The target is an FGGY-family carbohydrate kinase from Serratia marcescens, possibly a single domain of it.

Target sequence: LSSGVADDRTLSAVAGTWSIATCVTERIIPADYPYAWGRYCIDGRYFVHEGSPTSAGNLAWFLRQFCADDRQRYAQFNAWVAERREQPSGLLFLPYLYGSNLGGNTPGGLIGLSAHHEMADVVQAIYQGIVFSHLIHQERMVQLNPRIERVRMTGGPTQSEVWMQMYAAAGNLPLEV

Starting minibinder: MSIRKGRKLFRVAADVVYYATNGWDEGKVEESLRIIRDFENDDDDDDDDDYRRAVRSLRRLYFELFGLDDDDDDD

Co-folded model of the target and the binder:
């Protein structure tokens, strides 16, 4: 747990192979709440964890399958995404290669692909899709606790400044890394 | 186009795949189609051709998979 998880105004988000969100709430968690991994109660406050395999594991899959698992390529990916900031390609990546956070089964996908798209467009779409999937968890947690006013993010992807800028720009809450 | 428009399109794209895999109802598909039409009717000149193609492709996917259209012919 990062420091500040007991603070009911901060959403803790971990970006790694999985997307993991944690919040504190005084509300009882519905029995049919999807993707809740756990909840526990301390002094009338519930700690709720929600996660899905919809984070950077999808980018790692791309690196393994198409880039010979060369981890030094991550610097190149960050540079490509930085060059394309504010230039949407229209390419949409669904980061559900290992499972989704929508309930049921939803396969992954790359939608809107055409012959003029380059590898950098695909990488940008992967970065964006992972961000958007994290924001689905954030949205659910805000519904559980509307007093959340900031997101504190940890994990390997936080080393990418452009990725964190993308997360901050797409979301509705201030991002702390 | 902003990344926030991309976020909304992402959800529409995720929904079409979800509905095709897990089942759908007319109300939810019509809601998604309304969102797509709002994007098609947007007067924002910042959108590029790739973005507009993506919006059109999503509408086409919904029509082909679910058969729901406003009786308009696509050109």
């Amino acid at each position: 747990l990062s420091s500040g998880v007991a603070d009911d105004r901060t959403l803790s988000a971990v970006a790694g192979t999985w997307s993991i969100a944690t919040c504190v709430t005084e509300r009882i968690i519905p029995a049919d709440y999807p993707y809740a991994w756990g909840r526990y109660c301390i002094d009338g406050r519930y700690f709720v964890h929600e996660g899905s395999p919809t984070s950077a594991g999808n980018l790692a899959w791309f690196l393994r399958q198409f880039c010979a698992d060369d981890r030094q390529r991550y610097a190149q990916f960050n540079a490509w995404v930085a060059e394309r900031r504010e230039q949407p390609s229209g390419l949409l990546f669904l980061p559900y290669l290992y499972g989704s956070n929508l309930g049921g089964n939803t396969p992954g996908g790359l939608i809107g692909l055409s012959a003029h798209h380059e590898m950098a467009d695909v990488v940008q779409a992967i970065y964006q899709g992972i961000v958007f999937s994290h924001l689905i968890h954030q949205e659910r947690m805000v519904q559980l606790n509307p007093r959340i006013e900031r997101v504190r993010m940890t994990g390997g992807p936080t080393q990418s400044e452009v990725w964190m800028q993308m997360y901050a720009a797409a979301g509705n809450l201030p991002l702390e890394v | 186009m902003s990344i926030r428009k991309g976020r909304k399109l992402f959800r529409v794209a995720a929904d079409v795949v979800y509905y095709a895999t897990n089942g759908w109802d007319e109300g939810k598909v019509e809601e998604s189609l309304r969102i797509i039409r709002d994007f098609e009717n947007d007067d924002d000149d910042d959108d590029d051709d790739d973005y507009r193609r993506a919006v059109r492709s999503l509408r086409r996917l919904y029509f082909e998979l679910f058969g729901l259209d406003d009786d308009d012919d696509d050109d």

All structures and outcomes here reflect how a prediction model saw the interface, and none was measured in a laboratory.

The first design made the change Arg7Glu in binder helix 1 and ranked lower than the start. Arginine had lain against target Phe132 and Leu135 and hydrogen-bonded to the Ala170 backbone. Glutamate kept only Phe132, probably because it is shorter and cannot donate that bond.

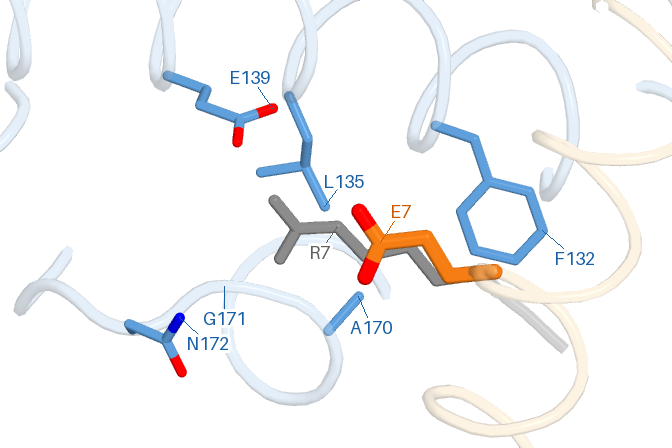
Arg7Glu near target Phe132, Leu135 and Ala170, with the old side chain gray, the new one orange and target residues blue. Each close-up shows one of several predicted models, with close polar atoms joined by dashes; only those that persist from model to model count as bonds in the text.

Met1Leu, at the binder's N-terminus, was inferior by the score. Methionine had rested on target Pro88, whereas leucine found no stable partner, perhaps for lack of reach.

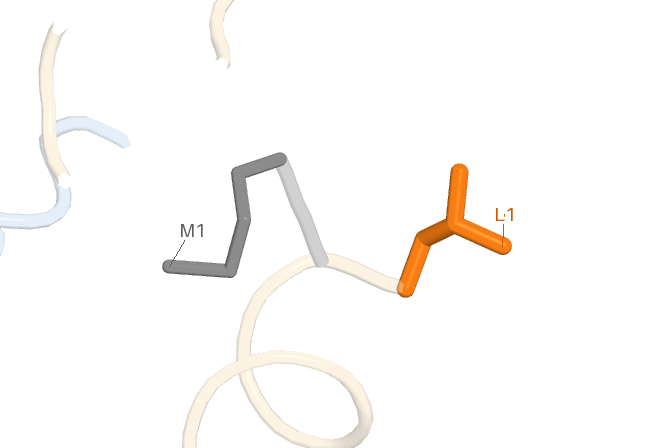
Met1Leu, with the old binder laid onto the new pose and no target residue close enough to draw.

With Arg53Pro in helix 3, predicted binding was essentially unchanged. Arginine had only grazed target His116, so proline's lack of contact apparently cost little. The start remained the incumbent.

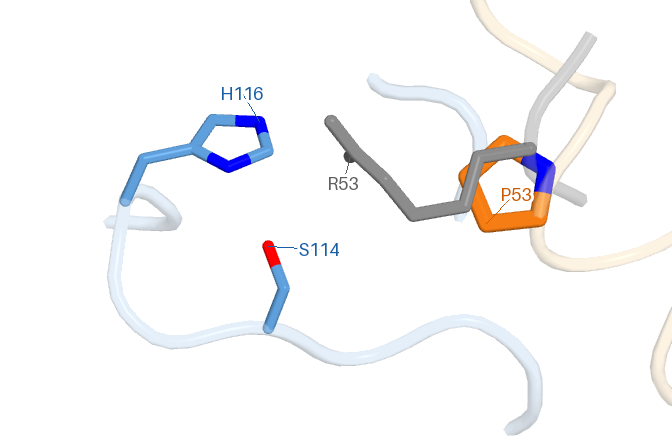
Arg53Pro beside target Ser114 and His116.

Phe10Met in helix 1 and Leu58Val in helix 3 together ranked far lower, and the binder could not be placed reliably. Phe10 had occupied a pocket formed by target Leu94, Pro95, Gly129 and Phe132, while Leu58 had merely brushed target Leu92 and Ile111. Losing the aromatic ring is the likelier cause, though neither change was tested alone.

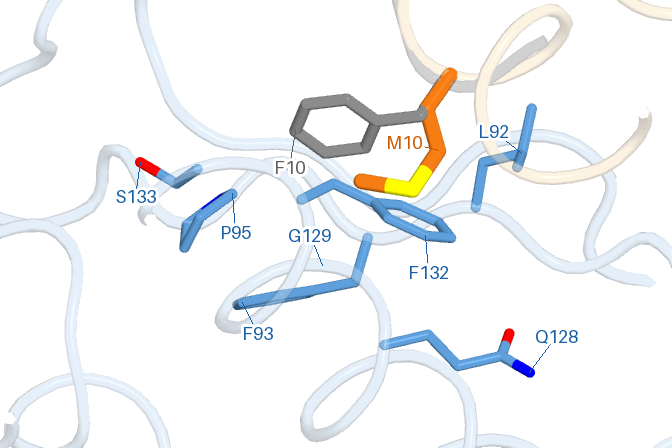
Phe10Met, laid onto the earlier pose, among target Leu92, Pro95, Gly129 and Phe132.

When Arg4Phe and Arg7His were combined in helix 1, the modelled interface deteriorated sharply, leaving no dependable pose. Arg4 had hydrogen-bonded to target Asn172 and the Gly171 backbone, and Arg7 to the target's Ala170 backbone. Phenylalanine has no side-chain donor and histidine has less reach, so either could have undone this polar attachment.

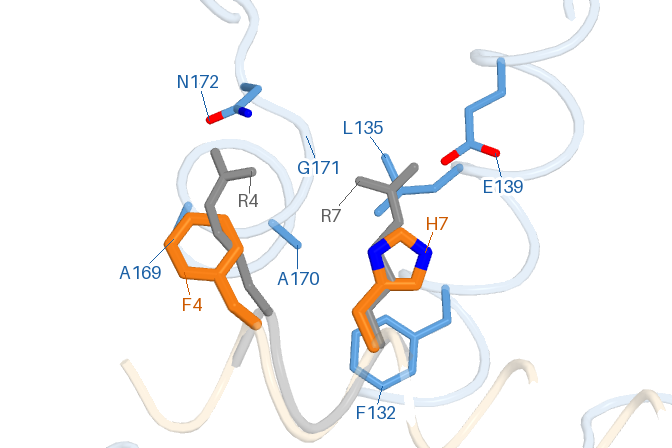
Arg4Phe and Arg7His near target Phe132, Ala170, Gly171 and Asn172.

A design pairing Asn22Leu in helix 1 with Asp48Tyr in a loop was far inferior by the score. Its position on the target was uncertain. Asn22 had hydrogen-bonded to the backbone of target Asn105, which a leucine side chain cannot do, while Asp48 had scarcely reached target Pro88. The lost bond is a plausible cause, but tyrosine's bulk may have contributed.

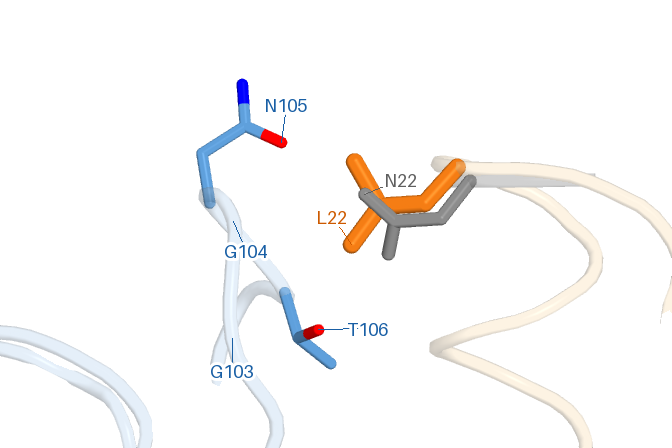
Asn22Leu beside target Gly104, Asn105 and Thr106.

Ala13Val with Thr21Asn, both in helix 1, greatly reduced predicted binding. Valine pressed against target Leu92, Leu94 and Ile111, which alanine had only skimmed, and Asn21 kept threonine's contact with target Pro107 but lost Asn105. Valine may have crowded a tight spot, although its effect cannot be separated from asparagine's.

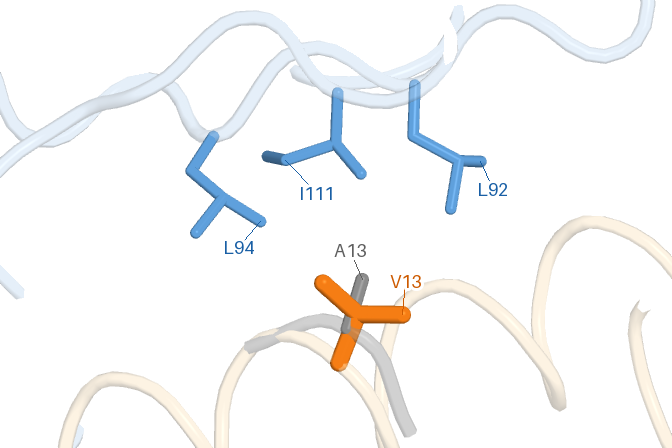
Ala13Val facing target Leu92, Leu94 and Ile111.

Arg11Leu in helix 1 and Asp50Glu in helix 3 ranked about level with the incumbent and were not kept. Leucine settled against target Ile136, which arginine had hardly met. Glutamate preserved aspartate's contact with target Ser89 and hydrogen bond to His116, consistent with a conservative exchange.

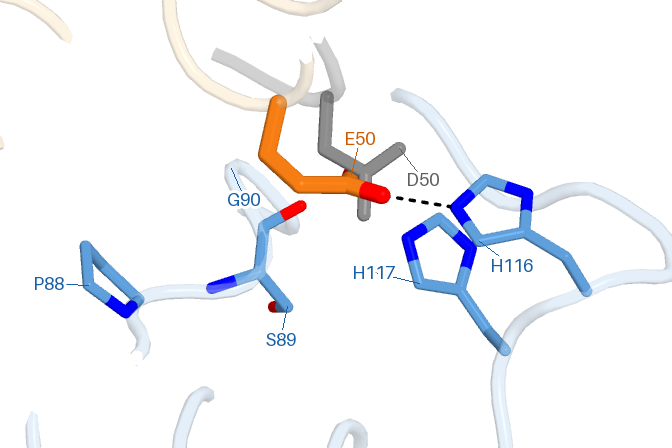
Asp50Glu near target Ser89 and His116.

Ala54His in helix 3 made the modelled interface deteriorate markedly. Alanine had sat against target Gly90, whereas histidine lay on Leu92 and Ile111. The ring was probably too large for a place where the helix approaches the target backbone closely.

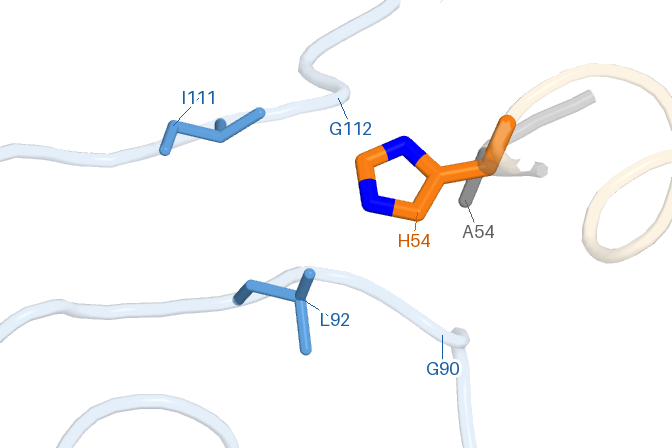
Ala54His among target Gly90, Leu92 and Ile111.

The loop change Asp48Leu left predicted binding about the same and was set aside. Aspartate's contact with target Pro88 had been marginal, and leucine made no lasting one, suggesting that a hydrophobic side chain had little to gain here.

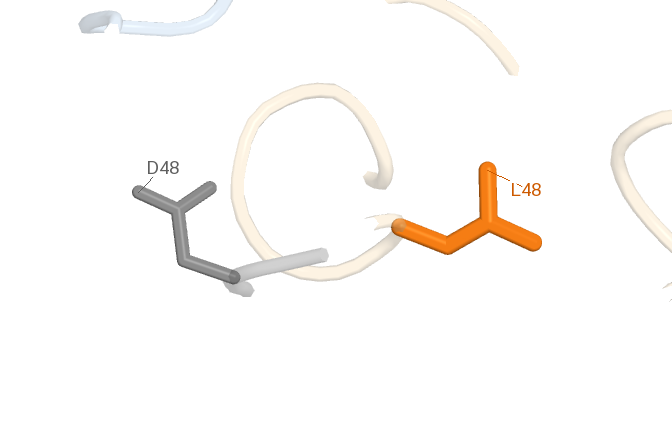
Asp48Leu, with the old binder laid onto the new pose and no target residue within drawing range.

Phe10Trp with Asp50Asn ranked higher and became the incumbent. Tryptophan retained phenylalanine's partners, added target Leu92, Ser133 and Ile136, and hydrogen-bonded to the Phe93 backbone. Asn50 gave up the bond to target His116 and only brushed the Pro88 to Gly90 loop. A larger ring with an NH donor plausibly suited the pocket, but the gain belongs to the pair.

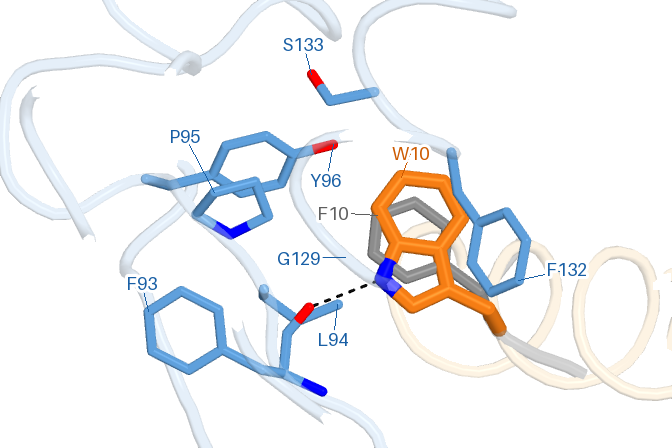
Phe10Trp among target Phe93, Leu94, Pro95, Phe132 and Ser133.

Against this incumbent, Arg7Leu with Tyr18Trp in helix 1 was far inferior by the score. Leucine held on to target Phe132 but lost Leu135, the Ala170 backbone bond and a salt bridge that arginine now made with Glu139. Trp18 lay on target Leu102 and Gly103 just as tyrosine had. Together with Arg7Glu, this points toward the missing arginine.

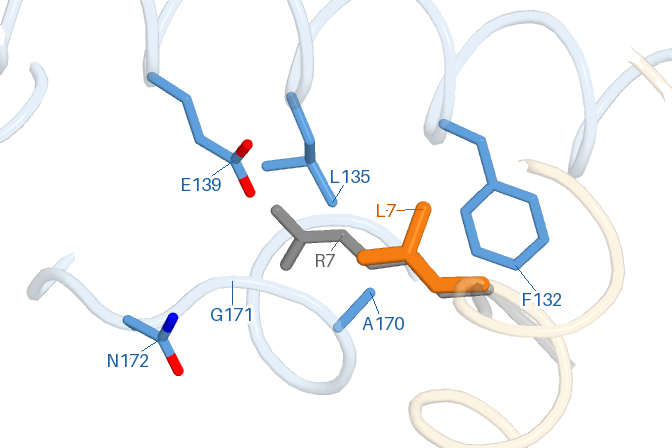
Arg7Leu near target Phe132, Leu135, Glu139 and Ala170.

With Tyr51Phe and Leu58Ala in helix 3, predicted binding was severely reduced, and no trustworthy pose emerged. Tyr51 had leaned on target Pro88 and Gly90, and Leu58 on target Ile111. Both designs that shortened Leu58 fared badly, but each carried another change, so the tyrosine hydroxyl may also have mattered.

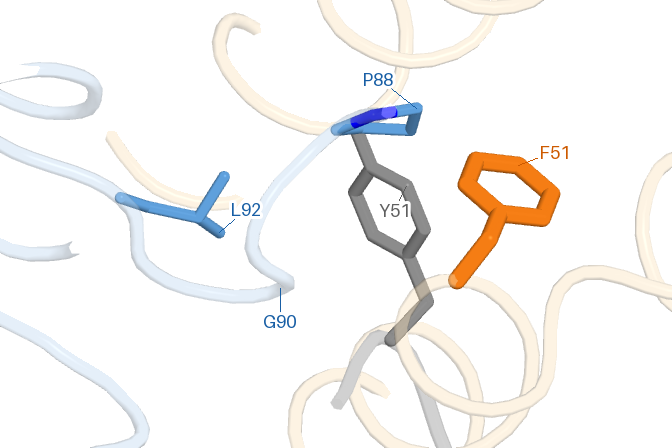
Tyr51Phe beside target Pro88, Gly90 and Leu92.

Asp43Pro in a loop and Tyr62His in helix 3 proved superior by the score, and both were carried forward. Neither position engaged the target steadily before or after, so direct contacts do not explain the result. Elsewhere, binder Arg11 gained a salt bridge to target Glu139, among other shifts, but that bridge had also appeared in lower-ranking designs. Proline may have stiffened the loop.

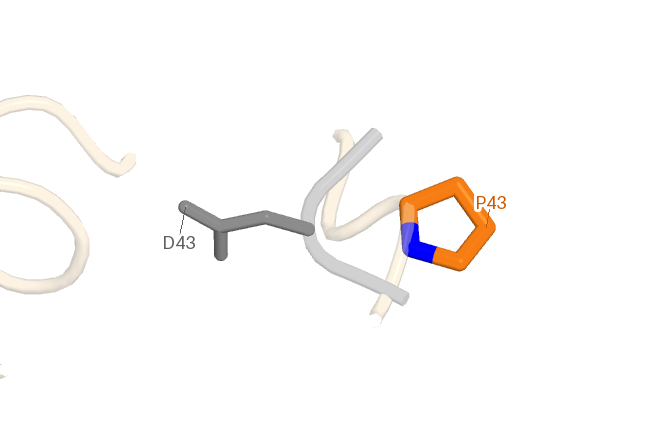
Asp43Pro, with the old binder laid onto the new pose and no target residue near enough to show.

Arg4Lys made little difference to the ranking, so arginine stayed. Lysine kept the contact with target Ala170 and the bond to the Gly171 backbone, while trading a bond to the Ala169 backbone for one to Asn172. Either long, positively charged donor seemed adequate.

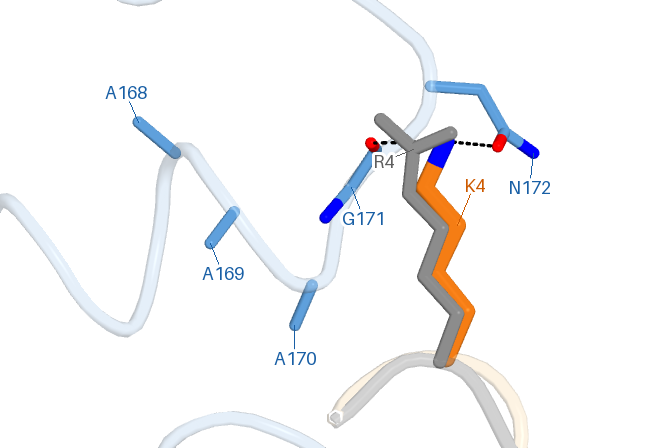
Arg4Lys near target Ala169, Ala170, Gly171 and Asn172.

Gly6Val in helix 1 improved the modelled interface and joined the incumbent. Glycine had hardly reached target Phe132, whereas valine nestled against both Phe132 and Pro88. Binder Leu9 and Trp10 also regained contact with target Leu92 and Pro95, respectively. Valine probably filled a hydrophobic gap, and replacing glycine may have steadied the helix.

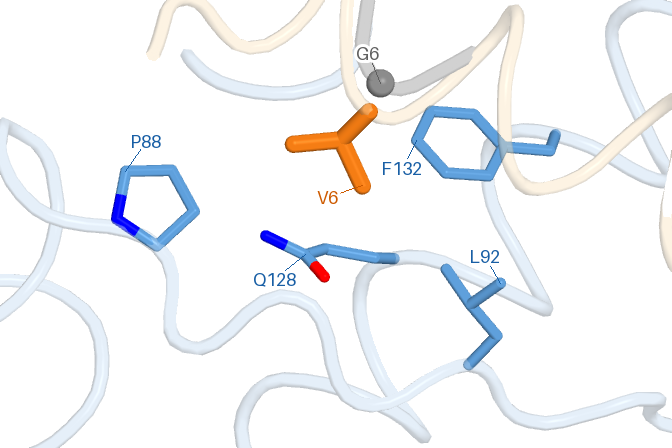
Gly6Val among target Pro88, Leu92, Gln128 and Phe132.

Thr21Tyr in helix 1 with Ser57Ala in helix 3 left predicted binding roughly unchanged, and neither was adopted. Tyrosine rested on target Pro107 as threonine had, and alanine, like serine, only skimmed target Gly112. The larger ring found no new partner.

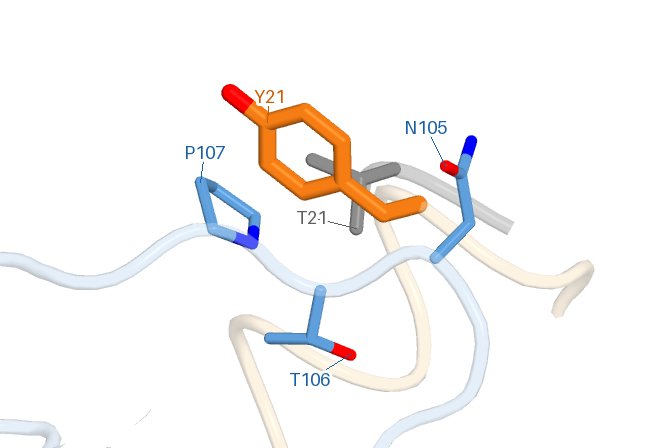
Thr21Tyr beside target Asn105, Thr106 and Pro107.

The best design overall carried Gly6Val, Phe10Trp, Asp43Pro, Asp50Asn and Tyr62His. It ranked far higher than the start, and its interface was predicted with confidence.

Final sequence: MSIRKVRKLWRVAADVVYYATNGWDEGKVEESLRIIRDFENDPDDDDDDNYRRAVRSLRRLHFELFGLDDDDDDD

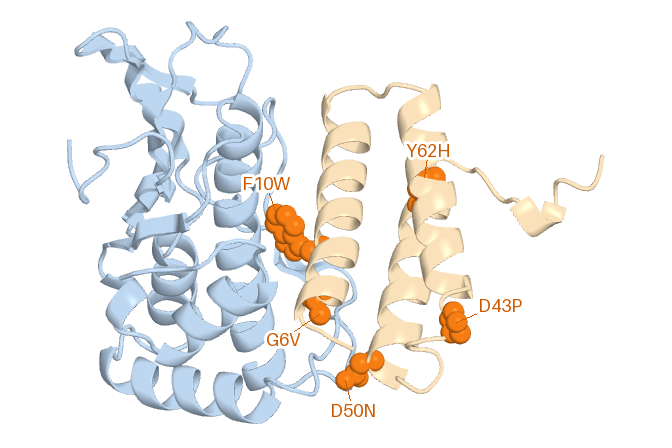
The final complex, with the target pale blue, the binder pale orange and side chains that differ from the start as orange spheres.

The predictions favored an interface carried mainly by binder helix 1. At its center, position 10 suited a large aromatic, with tryptophan filling the pocket around target Leu94, Pro95 and Phe132 and bonding to the Phe93 backbone. Valine at position 6 extended that hydrophobic patch, alongside binder Ile3 and Leu9. Long, positive donors were favored nearby: arginine at position 7 for target Glu139 and the Ala170 backbone, and arginine or lysine at position 4 for the target's Gly171 backbone. Farther along, binder Val17, Tyr18 and Asn22 covered the target loop from Leu102 to Pro107, with asparagine supplying hydrogen bonds. Methionine was preferred to leucine at position 1, and small alanine to histidine at position 54.

The predictions argued most directly against bulk at binder position 54 and against replacing Arg7. On the weaker evidence of paired changes, they also discouraged removing the ring at position 10, enlarging Ala13, shortening Leu58, or placing hydrophobic side chains at positions 4 and 22, where the target's backbone offered hydrogen bonds.